# Antibody Fv substitutions against an Actinomycetes integrase

Target, an integrase from Actinomycetes (possibly a single domain): MTNHQPDADPDATIARTAVYEYLTARSEHWRQLAIATHDGDRQAIYHAAENRLTRWREQGTLDSWVANDVLEAAKQNAAREHSEALATPVGSAVSEAAVQRVQAIRRWCRAQGYVLSDDVTEGE

Starting Fv, numbered sequentially along each chain: VH: EVKLLESGPGLVQPSQTLSLTCTVSGFSLTDYGVSWVRQPPGKGLEWIAAIWYDGIKLYNSALKSRLSINRDTSKSQVFLKMNSLQTEDTAIYFCTRIRSGFPFEYWGPGTMVTVSS VL: DIQMTQSPPSLSASLGDKVTITCQASQDISIYLAWYQQKPGKAPRQLIRYASLLALGTPSRFSGSGSGRDFSFSISNVASEDIASYYCLQSYILYTFGAGTKLEIK

Backbone model:
Amino acid sequence: MTNHQPDADPDATIARTAVYEYLTARSEHWRQLAIATHDGDRQAIYHAAENRLTRWREQGTLDSWVANDVLEAAKQNAAREHSEALATPVGSAVSEAAVQRVQAIRRWCRAQGYVLSDDVTEGE
Amino acid sequence: EVKLLESGPGLVQPSQTLSLTCTVSGFSLTDYGVSWVRQPPGKGLEWIAAIWYDGIKLYNSALKSRLSINRDTSKSQVFLKMNSLQTEDTAIYFCTRIRSGFPFEYWGPGTMVTVSS
Amino acid sequence: DIQMTQSPPSLSASLGDKVTITCQASQDISIYLAWYQQKPGKAPRQLIRYASLLALGTPSRFSGSGSGRDFSFSISNVASEDIASYYCLQSYILYTFGAGTKLEIK
Repeated sequence: MTNHQPDADPDATIARTAVYEYLTARSEHWRQLAIATHDGDRQAIYHAAENRLTRWREQGTLDSWVANDVLEAAKQNAAREHSEALATPVGSAVSEAAVQRVQAIRRWCRAQGYVLSDDVTEGE
Repeated sequence: EVKLLESGPGLVQPSQTLSLTCTVSGFSLTDYGVSWVRQPPGKGLEWIAAIWYDGIKLYNSALKSRLSINRDTSKSQVFLKMNSLQTEDTAIYFCTRIRSGFPFEYWGPGTMVTVSS
Repeated sequence: DIQMTQSPPSLSASLGDKVTITCQASQDISIYLAWYQQKPGKAPRQLIRYASLLALGTPSRFSGSGSGRDFSFSISNVASEDIASYYCLQSYILYTFGAGTKLEIK
């Protein structure tokens, strides 16, 4: 459920949306493969994905490796949107918005205290 | 630019096997899956089969016994075979790109298949 | 298999109207529902994914809502270019389209 109260941190709004979409898509992927094919090993992977989504919805918490995966997925989505938007009249605006979402997610992850792979590599 | 293009025989006879090819460009089959959807003239959409980016195959349960989906990732092609064709298999056949979170996002123009003696 | 019941099967509207189309799933499908537009002789186009998220390039006058079993799709300020058939798609277990809704402008 979306909260109507103004949030002083627009980065948090963007990041929480990205986290929810990422976890929802992971659950969708493994459910389709596990339940539809009745594969017990895939069912265990699906249940783990569902547990992470439930934990997020109920507690708003992630393991640091999940936060890194969210950021990496956002980078891949930005690259894809850039490549696919070049064929459209609004391509530069779409590309800029995608970059801004990646930066908002990165700032939010840092503010939460997650250790990001980019920070360890780039800080050197 | 993402593109999908279907190719197939057009006219086939009952009891024969349908072979369709979806040729894709602008993305890799190792990153995205492809699904087949058909539409009989004047009717709604019906999902047929899908193959995921990792090669896992999904089939419409009512059609599964007649279907086979395969791919060649190096040629950017996905193949659909449907055995034992009947006149009610007459439809436009579309291929479309799938990924979790983005079901059936890009579509080919479709290819008409008519099953008639 | 999951059944999708889409209503109404056809709809006639005046320019500028707001129209609403519904889909009901035979079981809880969470938010795994998308909406598609198909103009005559053309391939379908995705408008909405995850029940309420606009696909890239979808005008803001289109909206979707719902979760669980009951879903709604609305067009505010209907325009002549909205003449099309509209389909819901569930993606929770395999894939099932609704039967479609044909929108006409009177």

All structures and binding changes here are computational predictions rather than experimental observations.

## CDR-H2 and the third loops

The first mutant combines heavy-chain p.Asp54Glu (CDR-H2) and p.Glu105Asp (CDR-H3), and predicted affinity increases over the starting design. Asp54 only grazes target His29 and Leu33, whereas the longer glutamate hydrogen-bonds to His29. Shortening residue 105 gives up a salt bridge with target Arg80 but may relieve repulsion from Glu84. This mutant becomes the reference, the best design so far and the base for further substitutions.

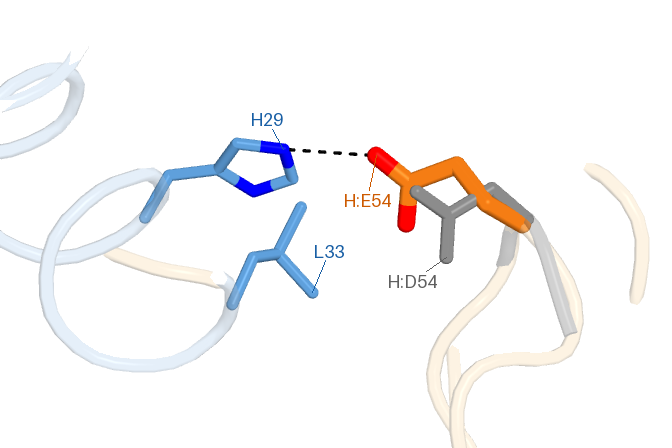
Heavy-chain p.Asp54Glu beside target His29 and Leu33, with the old side chain gray, the new one orange and target residues blue. Each close-up shows one of several predicted models, with close polar atoms joined by dashes; the text counts only contacts that most of the models share.

With heavy-chain p.Phe102His (CDR-H3) and light-chain p.Arg49Gly (framework) and p.Leu94Trp (CDR-L3), computed binding goes down sharply. No reliable pose emerges. Glycine cannot replace Arg49's salt bridge with target Glu21, a possible cause, though no substitution is isolated. The reference stays.

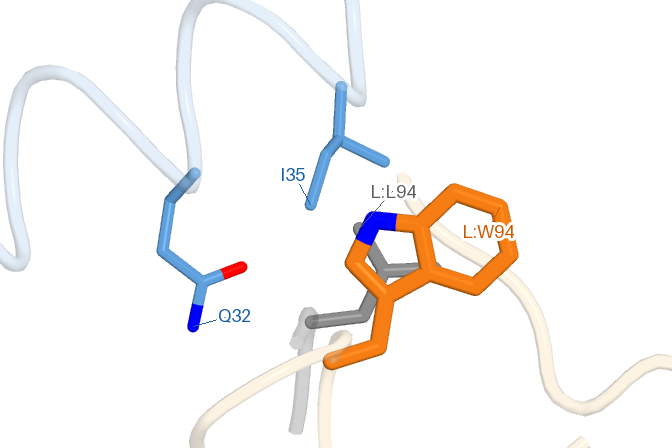
Light-chain p.Leu94Trp with target Gln32 and Ile35.

Pairing heavy-chain p.Phe104Lys (CDR-H3) with light-chain p.Leu94Gly yields a predicted gain. Residue 104 makes no lasting target contact in either form, and residue 94 keeps its backbone hydrogen bond to target Gln32, which needs no side chain. Any benefit may be indirect: heavy-chain Phe102 now packs against target Asn77, Ile56 reaches Arg42, and Ser100 trades a hydrogen bond to the His29 backbone for one to Glu28. This is the new reference.

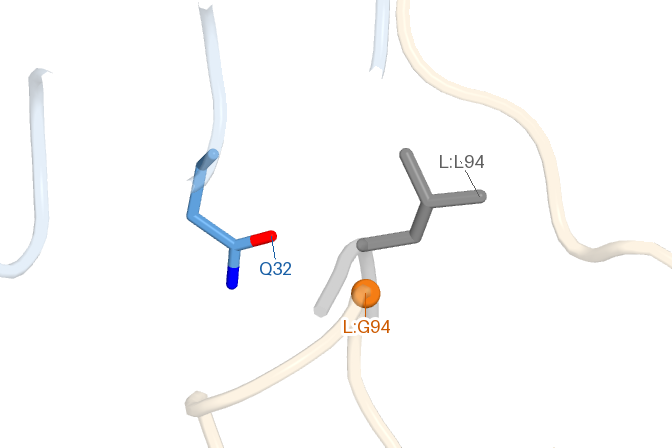
Light-chain p.Leu94Gly with target Gln32.

## Around target Glu21 and Glu28

The next mutant carries heavy-chain p.Ser100Met (CDR-H3) and light-chain p.Tyr50Lys and p.Leu56Ile (CDR-L2), and the modelled interaction gets much weaker. Its pose is too uncertain to interpret. In the reference, which is retained, Leu56 touches target Glu81, while Ser100 and Tyr50 both hydrogen-bond to Glu28. Tyr50 also lies along Glu21, Thr24 and Ala25, ring packing that lysine probably cannot reproduce.

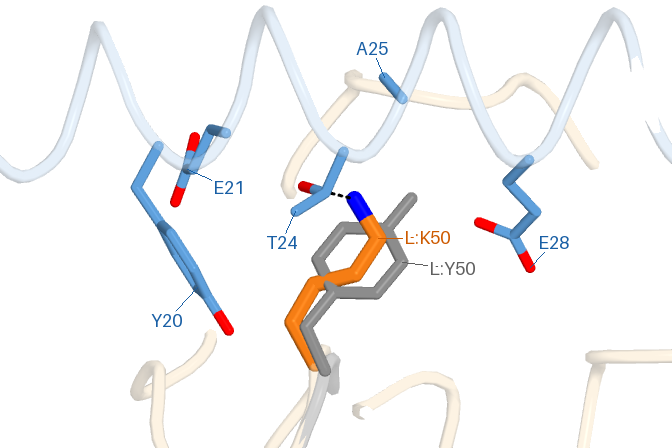
Light-chain p.Tyr50Lys with target Tyr20, Glu21, Thr24, Ala25 and Glu28.

Light-chain p.Arg49Tyr and p.Leu53Thr (CDR-L2) together bring a predicted loss. Neutral tyrosine forfeits the salt bridge with target Glu21, and the smaller threonine gives up leucine's packing against Tyr20 and Glu21. Either could account for the result, and neither is kept.

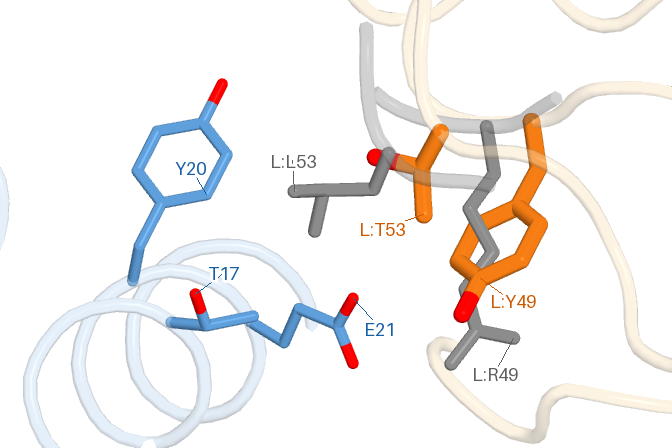
Light-chain p.Leu53Thr and p.Arg49Tyr with target Thr17, Tyr20 and Glu21.

For heavy-chain p.Ser100Arg with light-chain p.Ser30Trp (CDR-L1), predicted affinity decreases steeply. Trp30 packs against target Leu53 and Arg57, where serine hardly reached. Arg100, despite a charge complementary to target Glu28, finds no stable contact, perhaps because it is too long for the site. The reference stands.

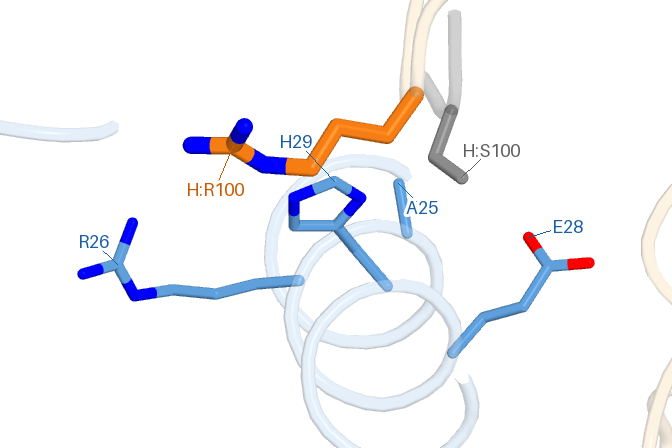
Heavy-chain p.Ser100Arg with target Ala25, Arg26, Glu28 and His29.

When heavy-chain p.Arg99Gln (CDR-H3) accompanies light-chain p.Ile93Leu (CDR-L3), computed binding goes down. Glutamine removes a positive charge near target Arg80, and leucine still packs against Ile35, so the local contacts offer little explanation. A wider shift may matter, since heavy-chain Ser100 lets go of target Ala25 and Glu28. Both substitutions are dropped.

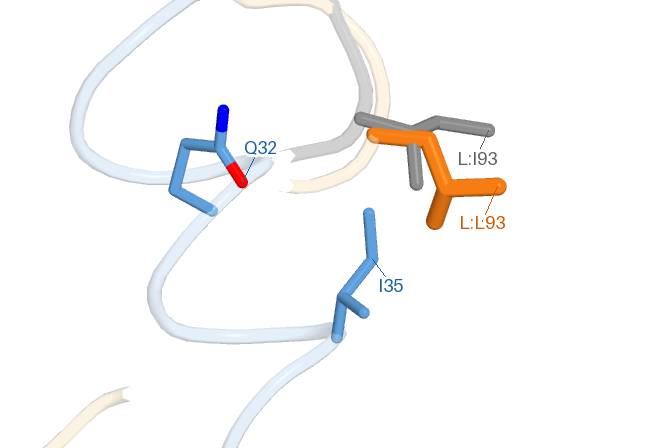
Light-chain p.Ile93Leu with target Gln32 and Ile35.

## The loops facing target Ala25 to Arg42

Heavy-chain p.Tyr53Trp (CDR-H2) and p.Ser100Ala, combined with light-chain p.Gly94Leu, leave computed binding about level. Trp53 packs against target His29 as tyrosine did, and Leu94 retains the backbone bond to Gln32. Ala100 lacks the hydroxyl that bonded to Glu28, suggesting that smallness matters more here than that bond. The reference is unchanged.

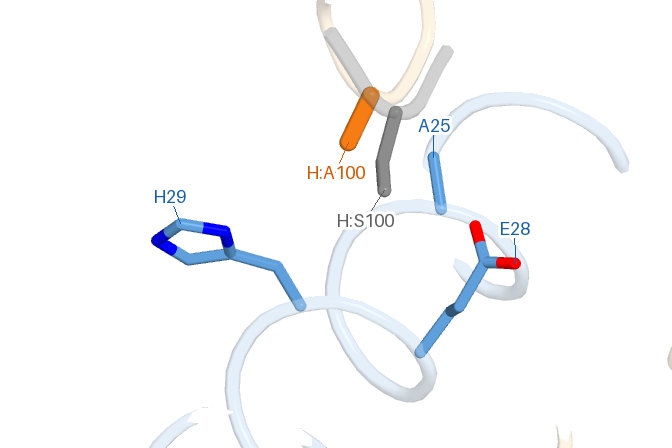
Heavy-chain p.Ser100Ala with target Ala25, Glu28 and His29.

Combining heavy-chain p.Ile56Met (CDR-H2) and p.Gly101Pro (CDR-H3) with light-chain p.Leu56Met produces a large predicted loss. The complex cannot be placed with confidence, so the cause is uncertain. Methionine might disturb Ile56's packing against target Leu33, Thr37 and Arg42, or proline might constrain the loop where glycine skims Glu21, Ala25 and Asn77. None is carried forward.

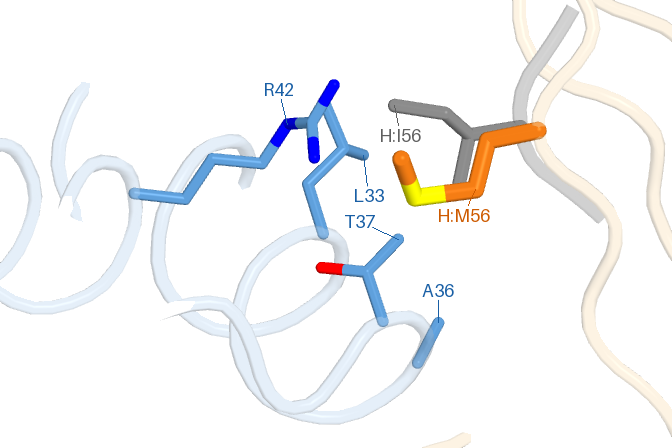
Heavy-chain p.Ile56Met, laid onto the reference pose, with target Leu33, Ala36, Thr37 and Arg42.

With heavy-chain p.Ser100Glu and light-chain p.Arg49Glu, the modelled interaction gets far weaker. There is no dependable pose, but repulsion is plausible: the new carboxylates replace partners of target Glu28 and Glu21, both themselves acidic. The reference holds.

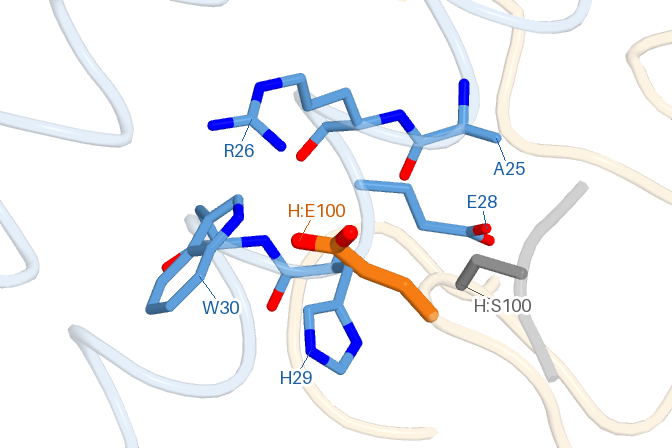
Heavy-chain p.Ser100Glu, laid onto the reference pose, with target Ala25, Glu28 and His29.

Heavy-chain p.Arg97His and p.Ser100Ile, both in CDR-H3, make computed binding go down markedly. His97 loses the salt bridge with target Glu84, and the branched Ile100 rests against His29 instead of engaging Ala25 and Glu28. This again fits a preference for a small residue at 100. The pair is discarded.

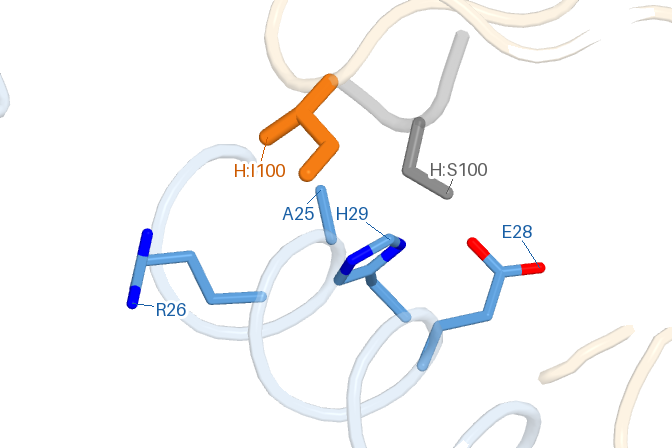
Heavy-chain p.Ser100Ile with target Ala25, Arg26, Glu28 and His29.

## The first loops and their neighbours

After heavy-chain p.Trp52Leu (CDR-H2) and light-chain p.Ile31Asn (CDR-L1) and p.Gly94Trp, predicted affinity is essentially unchanged. Leu52 loses tryptophan's packing against target His29 and Leu33. However, Asn31 exchanges packing against Thr24 for hydrogen bonds to Tyr20, Thr24 and Arg57, and Trp94 covers Gln32, Ile35 and Ala36. These effects may cancel, and the reference remains.

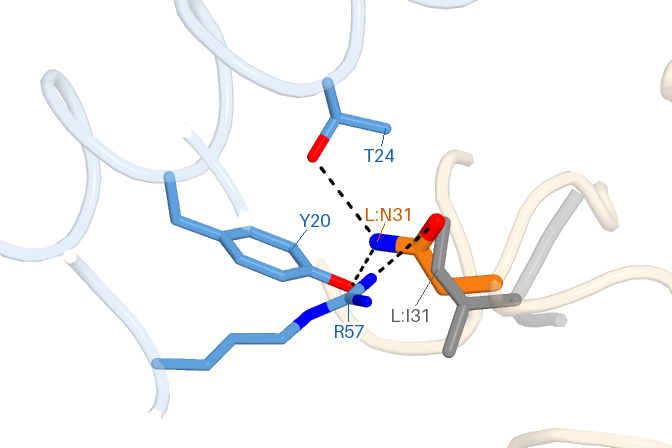
Light-chain p.Ile31Asn with target Tyr20, Thr24 and Arg57.

Heavy-chain p.Lys57Tyr (CDR-H2) plus p.Arg97Lys gives no clear predicted gain or loss. Residue 57 only brushes target Ala36 either way. Lys97 keeps the charge but not the salt bridge with Glu84, so that bridge appears dispensable. Neither substitution is adopted.

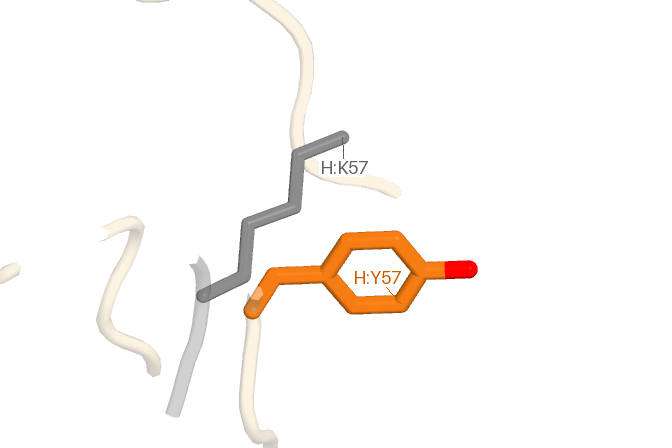
Heavy-chain p.Lys57Tyr, with no target residue close enough to be drawn.

With heavy-chain p.Asp31Leu (CDR-H1) and p.Pro103Gly (CDR-H3) and light-chain p.Ile31Val, predicted affinity increases substantially. The substituted residues themselves explain little: Leu31, like aspartate, has no persistent contact, Gly103 stays marginal, and Val31 loosens the packing against target Thr24. Elsewhere, heavy-chain Phe102 gains packing against target Ala73 and Ala74, and Glu54 against Leu33, while Ser100 releases Ala25 and Glu28. Glycine may free CDR-H3 to seat Phe102 better, although the contributions cannot be separated. All are kept.

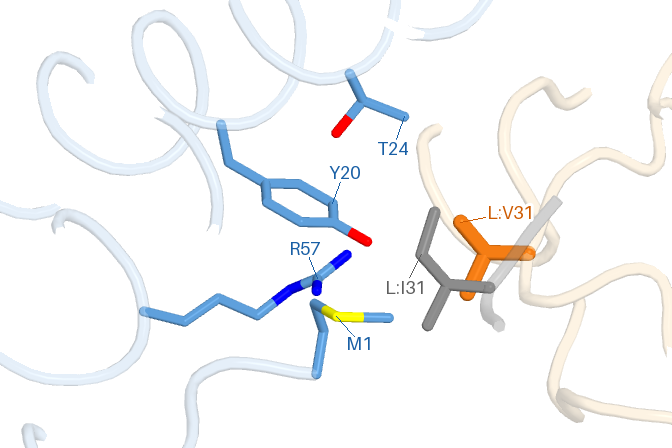
Light-chain p.Ile31Val with target Met1, Tyr20, Thr24 and Arg57.

## The assembled interface

This last mutant is the best overall, with a confidently modelled interface and a large predicted gain over the start. It carries heavy-chain p.Asp31Leu, p.Asp54Glu, p.Pro103Gly, p.Phe104Lys and p.Glu105Asp, and light-chain p.Ile31Val and p.Leu94Gly.

Final Fv: VH: EVKLLESGPGLVQPSQTLSLTCTVSGFSLTLYGVSWVRQPPGKGLEWIAAIWYEGIKLYNSALKSRLSINRDTSKSQVFLKMNSLQTEDTAIYFCTRIRSGFGKDYWGPGTMVTVSS VL: DIQMTQSPPSLSASLGDKVTITCQASQDISVYLAWYQQKPGKAPRQLIRYASLLALGTPSRFSGSGSGRDFSFSISNVASEDIASYYCLQSYIGYTFGAGTKLEIK

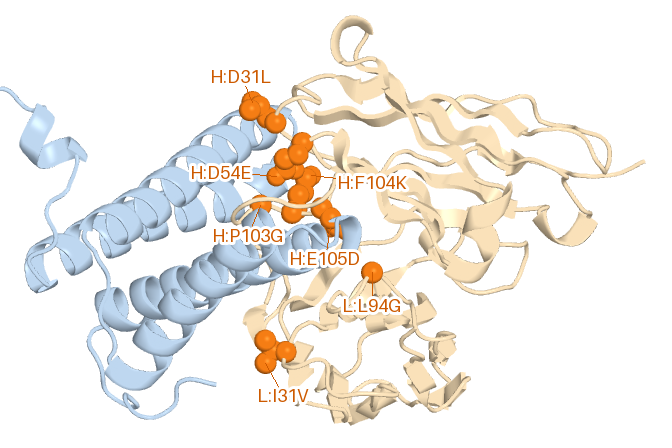
The final complex, with the target pale blue, the binder pale orange and side chains that differ from the start shown as orange spheres.

The predictions favor positive charges facing the target's glutamates: light-chain Arg49 and heavy-chain Arg99 at Glu21, and heavy-chain Lys104 at Glu84. Target Glu28 suits hydroxyl donors, namely light-chain Tyr50 and Ser91. Heavy-chain Phe102 supplies a hydrophobic ring among target Ala18, Tyr22, Ala73 and Ala74, with a flexible glycine next to it. Around target His29 and Leu33, the favored heavy-chain residues are aromatics at 52 and 53, a hydrogen-bonding Glu54 and a hydrophobic Ile56. Light-chain 94 binds target Gln32 through its backbone and can accept varied side chains.

Although the substitutions were always tested in combination, the predictions argue against anything larger than serine at heavy-chain 100, proline at heavy-chain 101, removing light-chain Arg49 or Tyr50, and placing acidic residues opposite target Glu21 and Glu28.